Side-chain substitutions in a minibinder against a Verrucomicrobiota glutaredoxin domain

The site on this glutaredoxin domain-containing protein from Verrucomicrobiota poses a mixed chemical problem. Methionine, isoleucine and tryptophan side chains lie among charged residues and loops with exposed backbone, so a binder has to cover greasy patches without stranding the polar groups beside them.

Target sequence, possibly one domain of the protein: MPQPLPVLYTKPGCPWCTQALEYFAAQGVKLDVRDVIADMHQMRQLVAITGQSKCPSFRYGDFIVADFGVDEFINKARKHPAVCAELGLKV

Starting minibinder, 93 residues: GDGDDDGELEFSPAEREQLLKDIFESMLSDFKPKPGDKAAAADSPAARALRRRQLRRAARYYYRVLLRRVRKYPSAERRYLERLLRRMFGAVL

The two are predicted to dock like this:
Amino acid sequence: MPQPLPVLYTKPGCPWCTQALEYFAAQGVKLDVRDVIADMHQMRQLVAITGQSKCPSFRYGDFIVADFGVDEFINKARKHPAVCAELGLKV
Amino acid sequence: GDGDDDGELEFSPAEREQLLKDIFESMLSDFKPKPGDKAAAADSPAARALRRRQLRRAARYYYRVLLRRVRKYPSAERRYLERLLRRMFGAVL
């Protein structure tokens, strides 16, 4: 059974989002990239999941990282080795 | 226009207002250092100036997109939300 892709909530012109996309591309992680400006349902979903409206935000199952820089993401992902193994993340 | 308009019609007036505020706040946060990011501690005046220019560029784009979206709302709600957009984005632009 295929695993659902992790979701990255993004906005156009967001430099932190660009850095996150570059990081995940370098790691070989495929994403479901969602634009919260183009689709307000995605913004509502982001707020429901994270309690915030900020990007980039990442979700994979119960693993959620809101309003992150890449260094912060890496630090949090290290605490979840099963997630890293599933995604092929080397942290 | 298309499927996006259907989604917008599902929102209550209060939700529409809050989502616009959420988008604006989200835009502002794009150009601030993230919590726990060590790169933020090394900010230079040039880096801050660049981020401010990027913020204004984003604000012009987001304002245009959101205004176009708000124009599709009922007239009473539309006028209030247009004023809200001008107030929020006017502080940045």

All structures and effects on binding described here were estimates from structure prediction, and none was measured.

In the starting model, the binder's N-terminal loop and first helix ran along the target's Met40, His41, Met43 and Arg44 and on to Ser53 and Lys11. The following binder loop reached the target's Trp16, while the second helix faced its Pro12 and Ile37. Each candidate carried one substitution in the binder and was compared with the best design so far.

The first candidate, K34I, replaced a loop lysine that lay against the target's Trp16, Asp67 and Phe68, with a salt bridge to Asp67 and a hydrogen bond to the Cys55 backbone. It ranked about level with the starting design and was not kept. The isoleucine only grazed Trp16, although the binder's Asp30 gained contact with that ring. The lysine's polar bonds apparently added little net benefit.

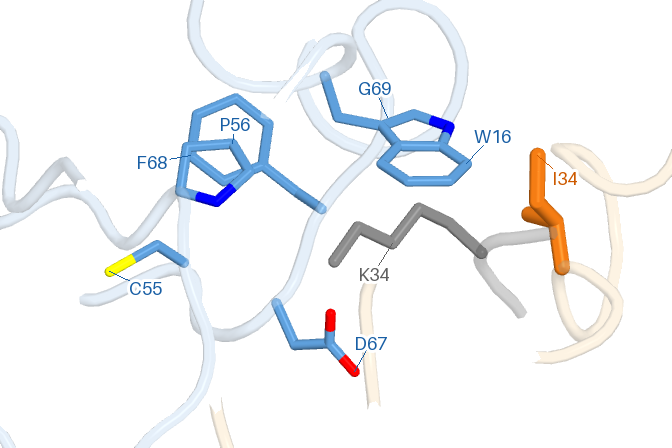
K34I near the target's Trp16, Cys55, Asp67 and Phe68, with the old side chain gray, the new one orange and target residues blue. Throughout, dashed lines are the polar contacts of just the one model drawn; the text counts only contacts that most of the models share.

F11D put a carboxylate in place of a loop phenylalanine that rested on the target's Met40, His41 and Arg44. The modelled interaction was essentially unchanged, and Phe11 stayed. The aspartate formed a salt bridge with Arg44, while the binder's Glu15 lost its own. A new ion pair may thus have largely displaced an existing one.

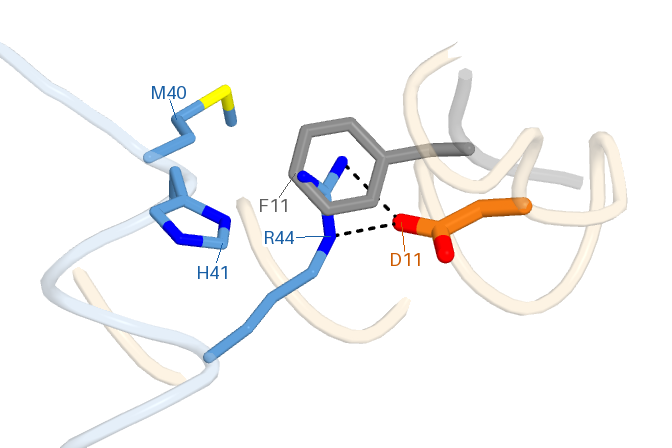
F11D beside the target's Met40, His41 and Arg44.

In the first helix, I23W enlarged a residue that touched the target's Ile37 and Met43. The substitution was computed to be roughly neutral and was set aside. Tryptophan kept those neighbors, added Val36 and Met40, and hydrogen-bonded to the Val36 backbone. There was evidently room for the ring, but a wider footprint brought no clear predicted gain.

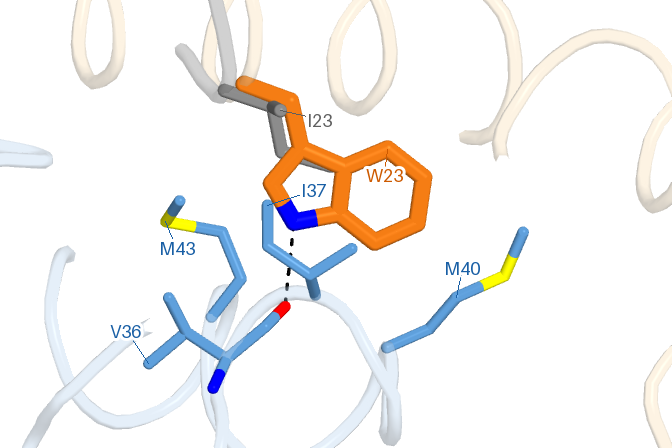
I23W among the target's Val36, Ile37, Met40 and Met43.

S26I changed a first-helix serine that nestled against the target's Lys11 and Ser53, hydrogen-bonding to the lysine and to the Ser53 backbone. This candidate ranked far lower. The complex could not be modelled with confidence, so its contacts were unknown. Isoleucine has no hydroxyl and is branched close to the backbone, both plausible liabilities in a close polar contact.

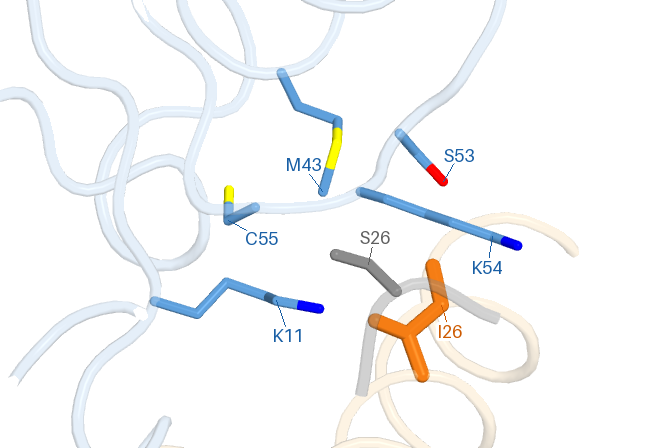
S26I with the target's Lys11, Ser53 and Lys54.

P33V altered a loop proline that only brushed the target's Trp16. The modelled interaction got weaker. Valine found no lasting partner, and the binder's distant Arg69 lost its hydrogen bond to the target's Ile37 backbone. Proline restricts backbone rotation, so it may have helped by shaping the loop.

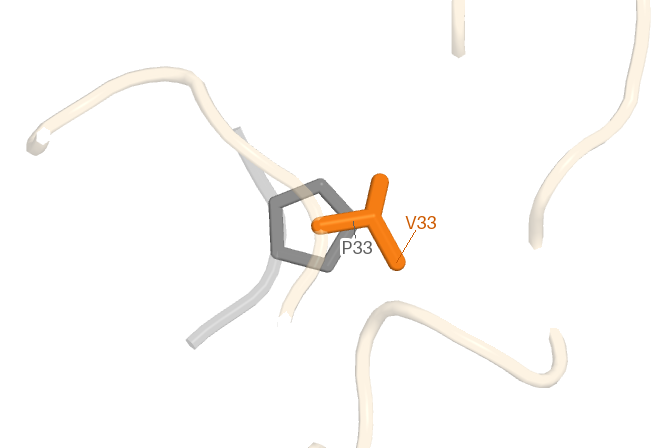
P33V, with the old binder laid onto the new pose and no target residue close enough to draw.

E8D shortened an acidic residue in the N-terminal loop that leaned on the target's Met40. It was computed to be favorable, and this candidate became the best design so far. Aspartate still touched Met40, while the binder's Phe31 lost contact with the target's Pro15. The contacts did not explain the gain.

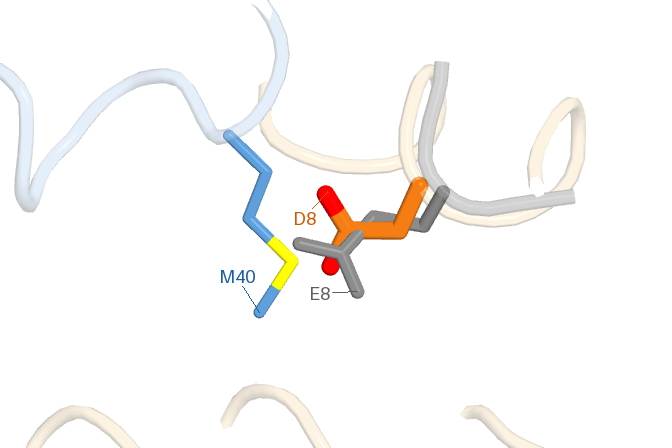
E8D next to the target's Met40.

With Asp8 in place, L19Q introduced an amide where a first-helix leucine had covered the target's Met40, Met43 and Arg44. The candidate ranked lower. Glutamine retained only Met40, and the binder's Glu10 and Glu15 lost their bonds to the target's His41 and Arg44, respectively. A polar group probably suited the methionine surface poorly, unsettling its neighbors too.

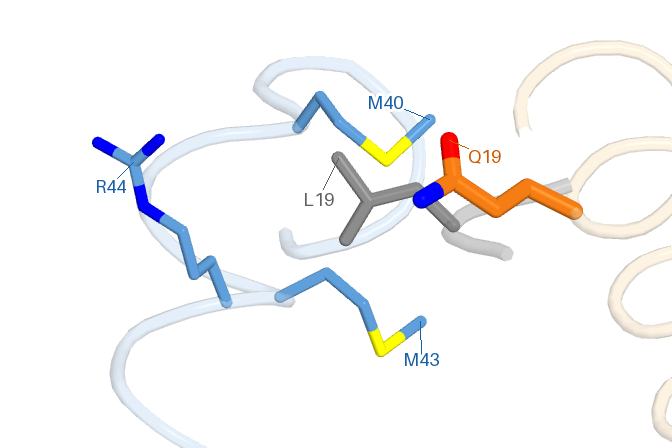
L19Q facing the target's Met40, Met43 and Arg44.

S26W placed an indole at the serine that bonded to the target's Lys11 and Ser53. The result was computed to be strongly unfavorable, and again no reliable arrangement of the complex emerged. Together with the isoleucine result, this suggested a need for small size, a hydroxyl or both, though these variants could not separate the two.

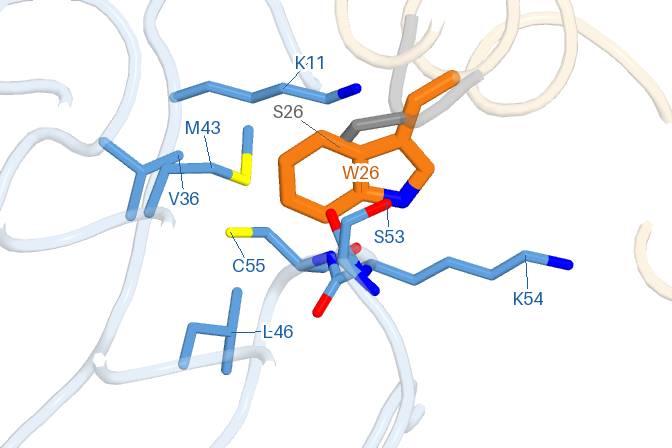
S26W with the target's Lys11, Met43, Ser53 and Lys54.

L19F made the leucine over the target's Met40, Met43 and Arg44 aromatic. The modelled interaction got stronger, and Phe19 joined Asp8 in the best design so far. The ring kept both methionines and reached Ile37 instead of Arg44, while the binder's Arg16 came into contact with Met40. Flexible methionine side chains fit well around aromatic rings, and a preference for broad nonpolar cover would also account for the glutamine result.

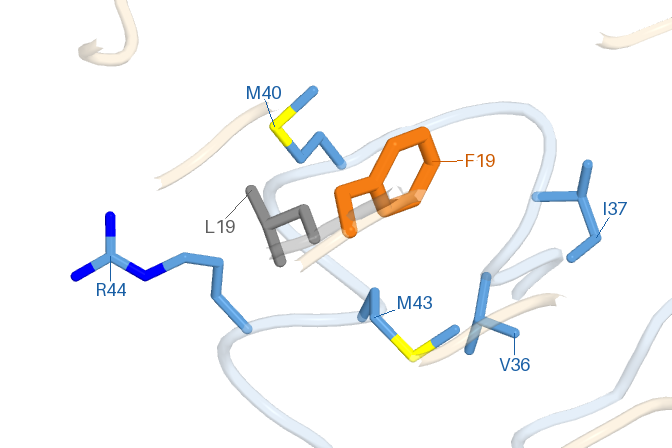
L19F among the target's Ile37, Met40, Met43 and Arg44.

Y73V trimmed a loop tyrosine that made only glancing contact with the target's Met40. The ranking fell sharply. Valine had no consistent target contact, the binder's Asp8 and Arg16 came off Met40, and its Phe19 left the target's Ile37. The tyrosine may have braced the binder around this patch, a role its own slight contact would not reveal.

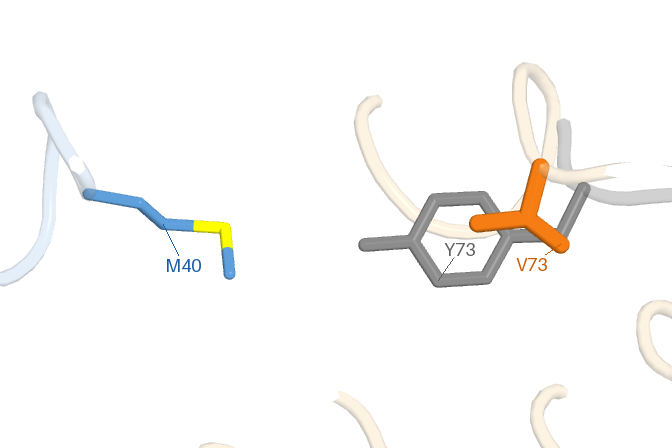
Y73V near the target's Met40.

D22E lengthened a first-helix aspartate that sat against the target's Met43 and Ser53 and hydrogen-bonded to Ser53 through its own backbone. The modelled interaction became much weaker. Glutamate merely skimmed the target's Val47 and Ser53, the backbone bond disappeared, and the binder's Phe19 and Ser26 lost some packing. Since the charge was unchanged, the likely problem was how the helix seated.

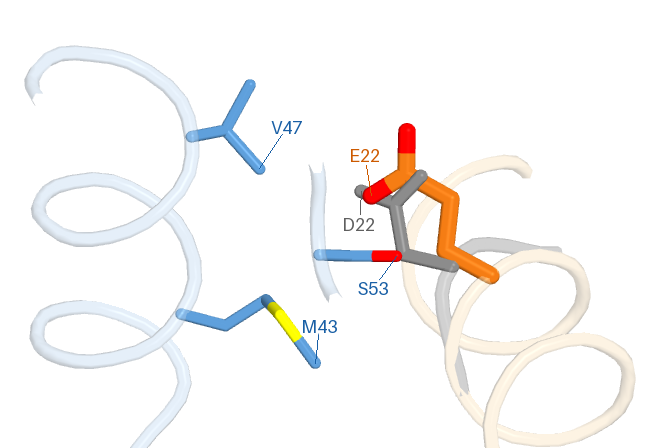
D22E beside the target's Met43, Val47 and Ser53.

E10D shortened a loop glutamate that had hydrogen-bonded to the target's His41 in the starting model. This was computed to be highly unfavorable. Aspartate made only faint contact with His41 and Arg44, and the binder's Asp8, Phe19 and Asp22 lost contacts with the target's Met40, Ile37 and Met43, respectively. Reduced reach or an altered loop shape could have shifted the pose.

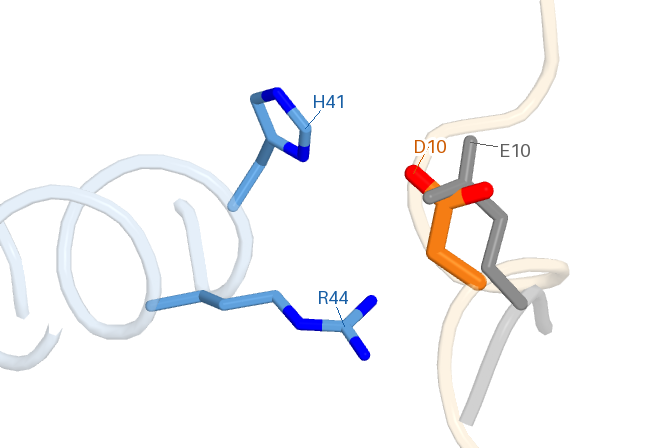
E10D near the target's His41 and Arg44, with the old binder laid onto the new pose.

D22I put a branched hydrocarbon in place of the aspartate that met the target's Met43 and Ser53. It ranked far below the best design so far. Isoleucine hardly reached Ser53 and, like glutamate, lost both the Met43 contact and the backbone hydrogen bond. That two such different side chains shared these losses pointed toward local fit as the cause.

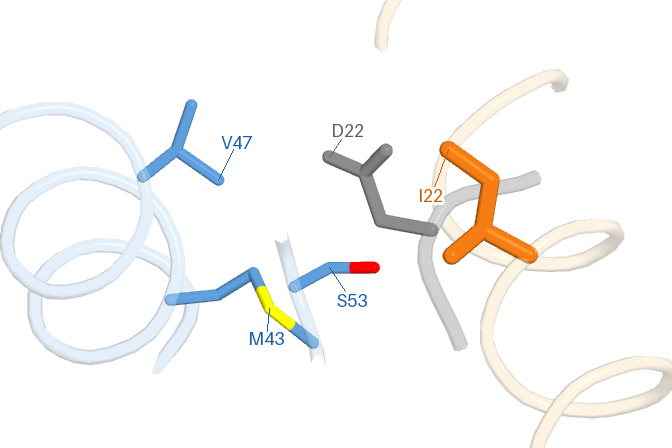
D22I beside the target's Met43, Val47 and Ser53.

In the second helix, V65R replaced a valine that had no stable contact with the target. The candidate ranked higher and became the best design so far, carrying Asp8, Phe19 and Arg65. The arginine lay against the target's Ile37, probably because its long side chain spanned a gap that valine could not. The target's Asp35 was nearby, but no salt bridge was seen.

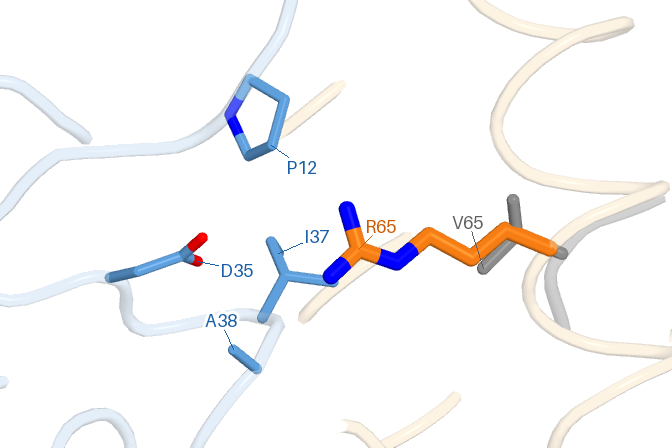
V65R with the target's Pro12, Asp35, Ile37 and Ala38.

D22Y brought an aromatic ring to the aspartate's position against the target's Met43 and Ser53. The modelled interaction held about steady, so Asp22 was retained. Tyrosine preserved both contacts and the backbone hydrogen bond, and added the target's Val47. Neither negative charge nor small size therefore seemed necessary. What aspartate and tyrosine shared, and glutamate and isoleucine lacked, was a close approach to Met43 and Ser53.

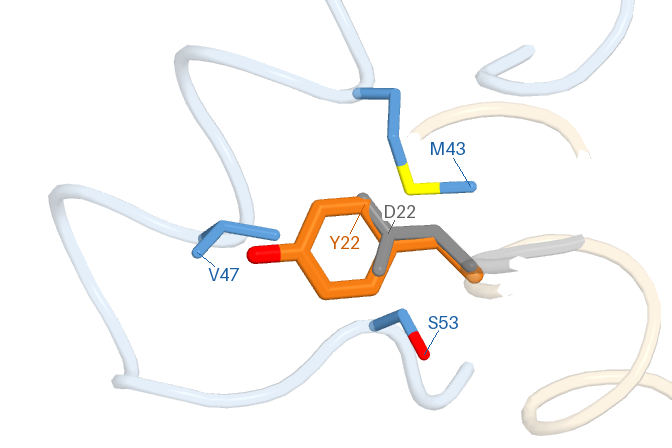
D22Y beside the target's Met43, Val47 and Ser53.

R69T shortened a second-helix arginine that hydrogen-bonded to the backbone of the target's Ile37 and Ala38. The substitution was computed to be unfavorable. Threonine made no persistent contact, presumably because it was too short to reach the backbone carbonyls that a guanidinium group could engage.

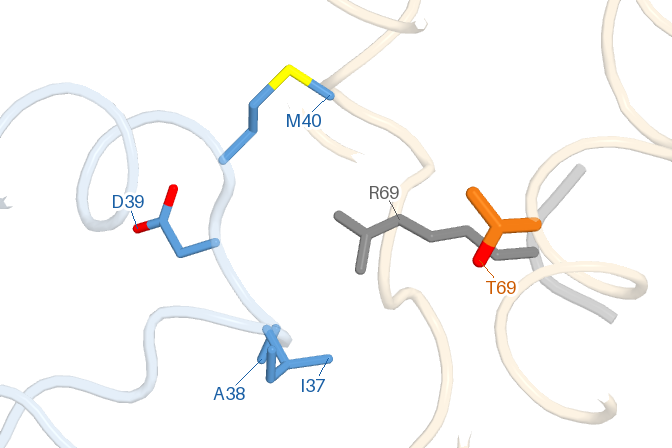
R69T near the target's Ile37, Ala38 and Asp39.

D8L swapped the loop aspartate touching the target's Met40 for a nonpolar residue of similar size. The modelled interaction weakened. Although leucine might seem a natural partner for methionine, it did not stay in contact with the target. Aspartate's advantage over both leucine and glutamate may have come from the loop conformation it allowed.

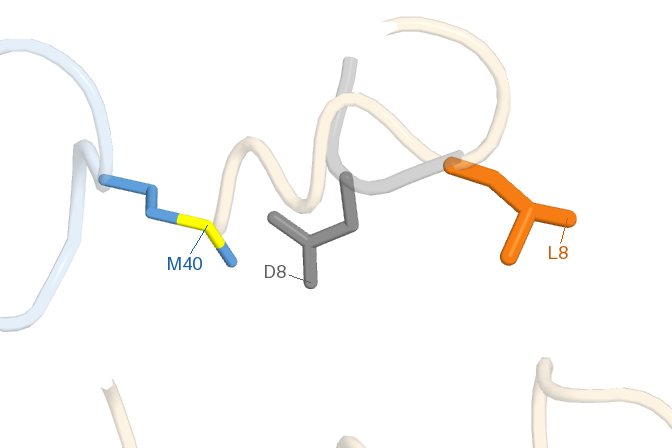
D8L near the target's Met40.

The best design overall combined E8D, L19F and V65R. It ranked far higher than the starting design, and its interface was predicted with confidence.

Final sequence: GDGDDDGDLEFSPAEREQFLKDIFESMLSDFKPKPGDKAAAADSPAARALRRRQLRRAARYYYRRLLRRVRKYPSAERRYLERLLRRMFGAVL

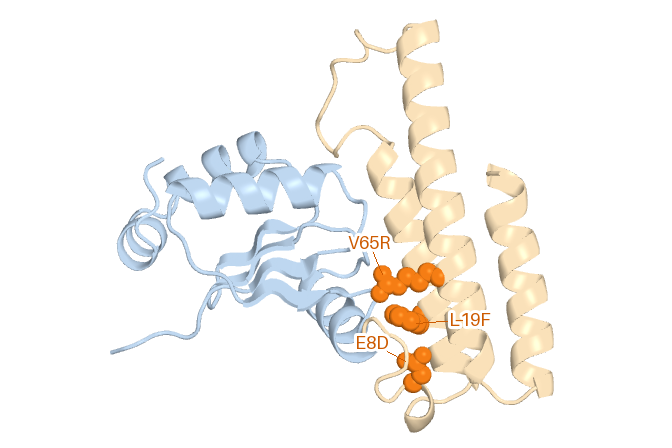
The final complex, with the target pale blue, the binder pale orange and the side chains that differ from the start shown as orange spheres.

For this target, the predictions favored nonpolar cover over its Ile37, Met40 and Met43, secured by nearby hydrogen bonds. On the binder, that meant an aromatic ring at position 19 rather than an amide, a long side chain such as Arg65 reaching the target's Ile37, and Arg69 bonding to the backbone beside it. At the target's Lys11 and Ser53, they favored the small, polar Ser26 and a residue at position 22 that kept the helix close, as aspartate and tyrosine did.

The predictions also favored keeping the binder's Asp8, Glu10, Pro33 and Tyr73, although the last three made no clear contact in the final model. Binder positions 11, 23 and 34 each tolerated the one replacement tried. The changes to avoid were bulky nonpolar residues at position 26, glutamate or isoleucine at 22, and shortening at 10, 69 or 73.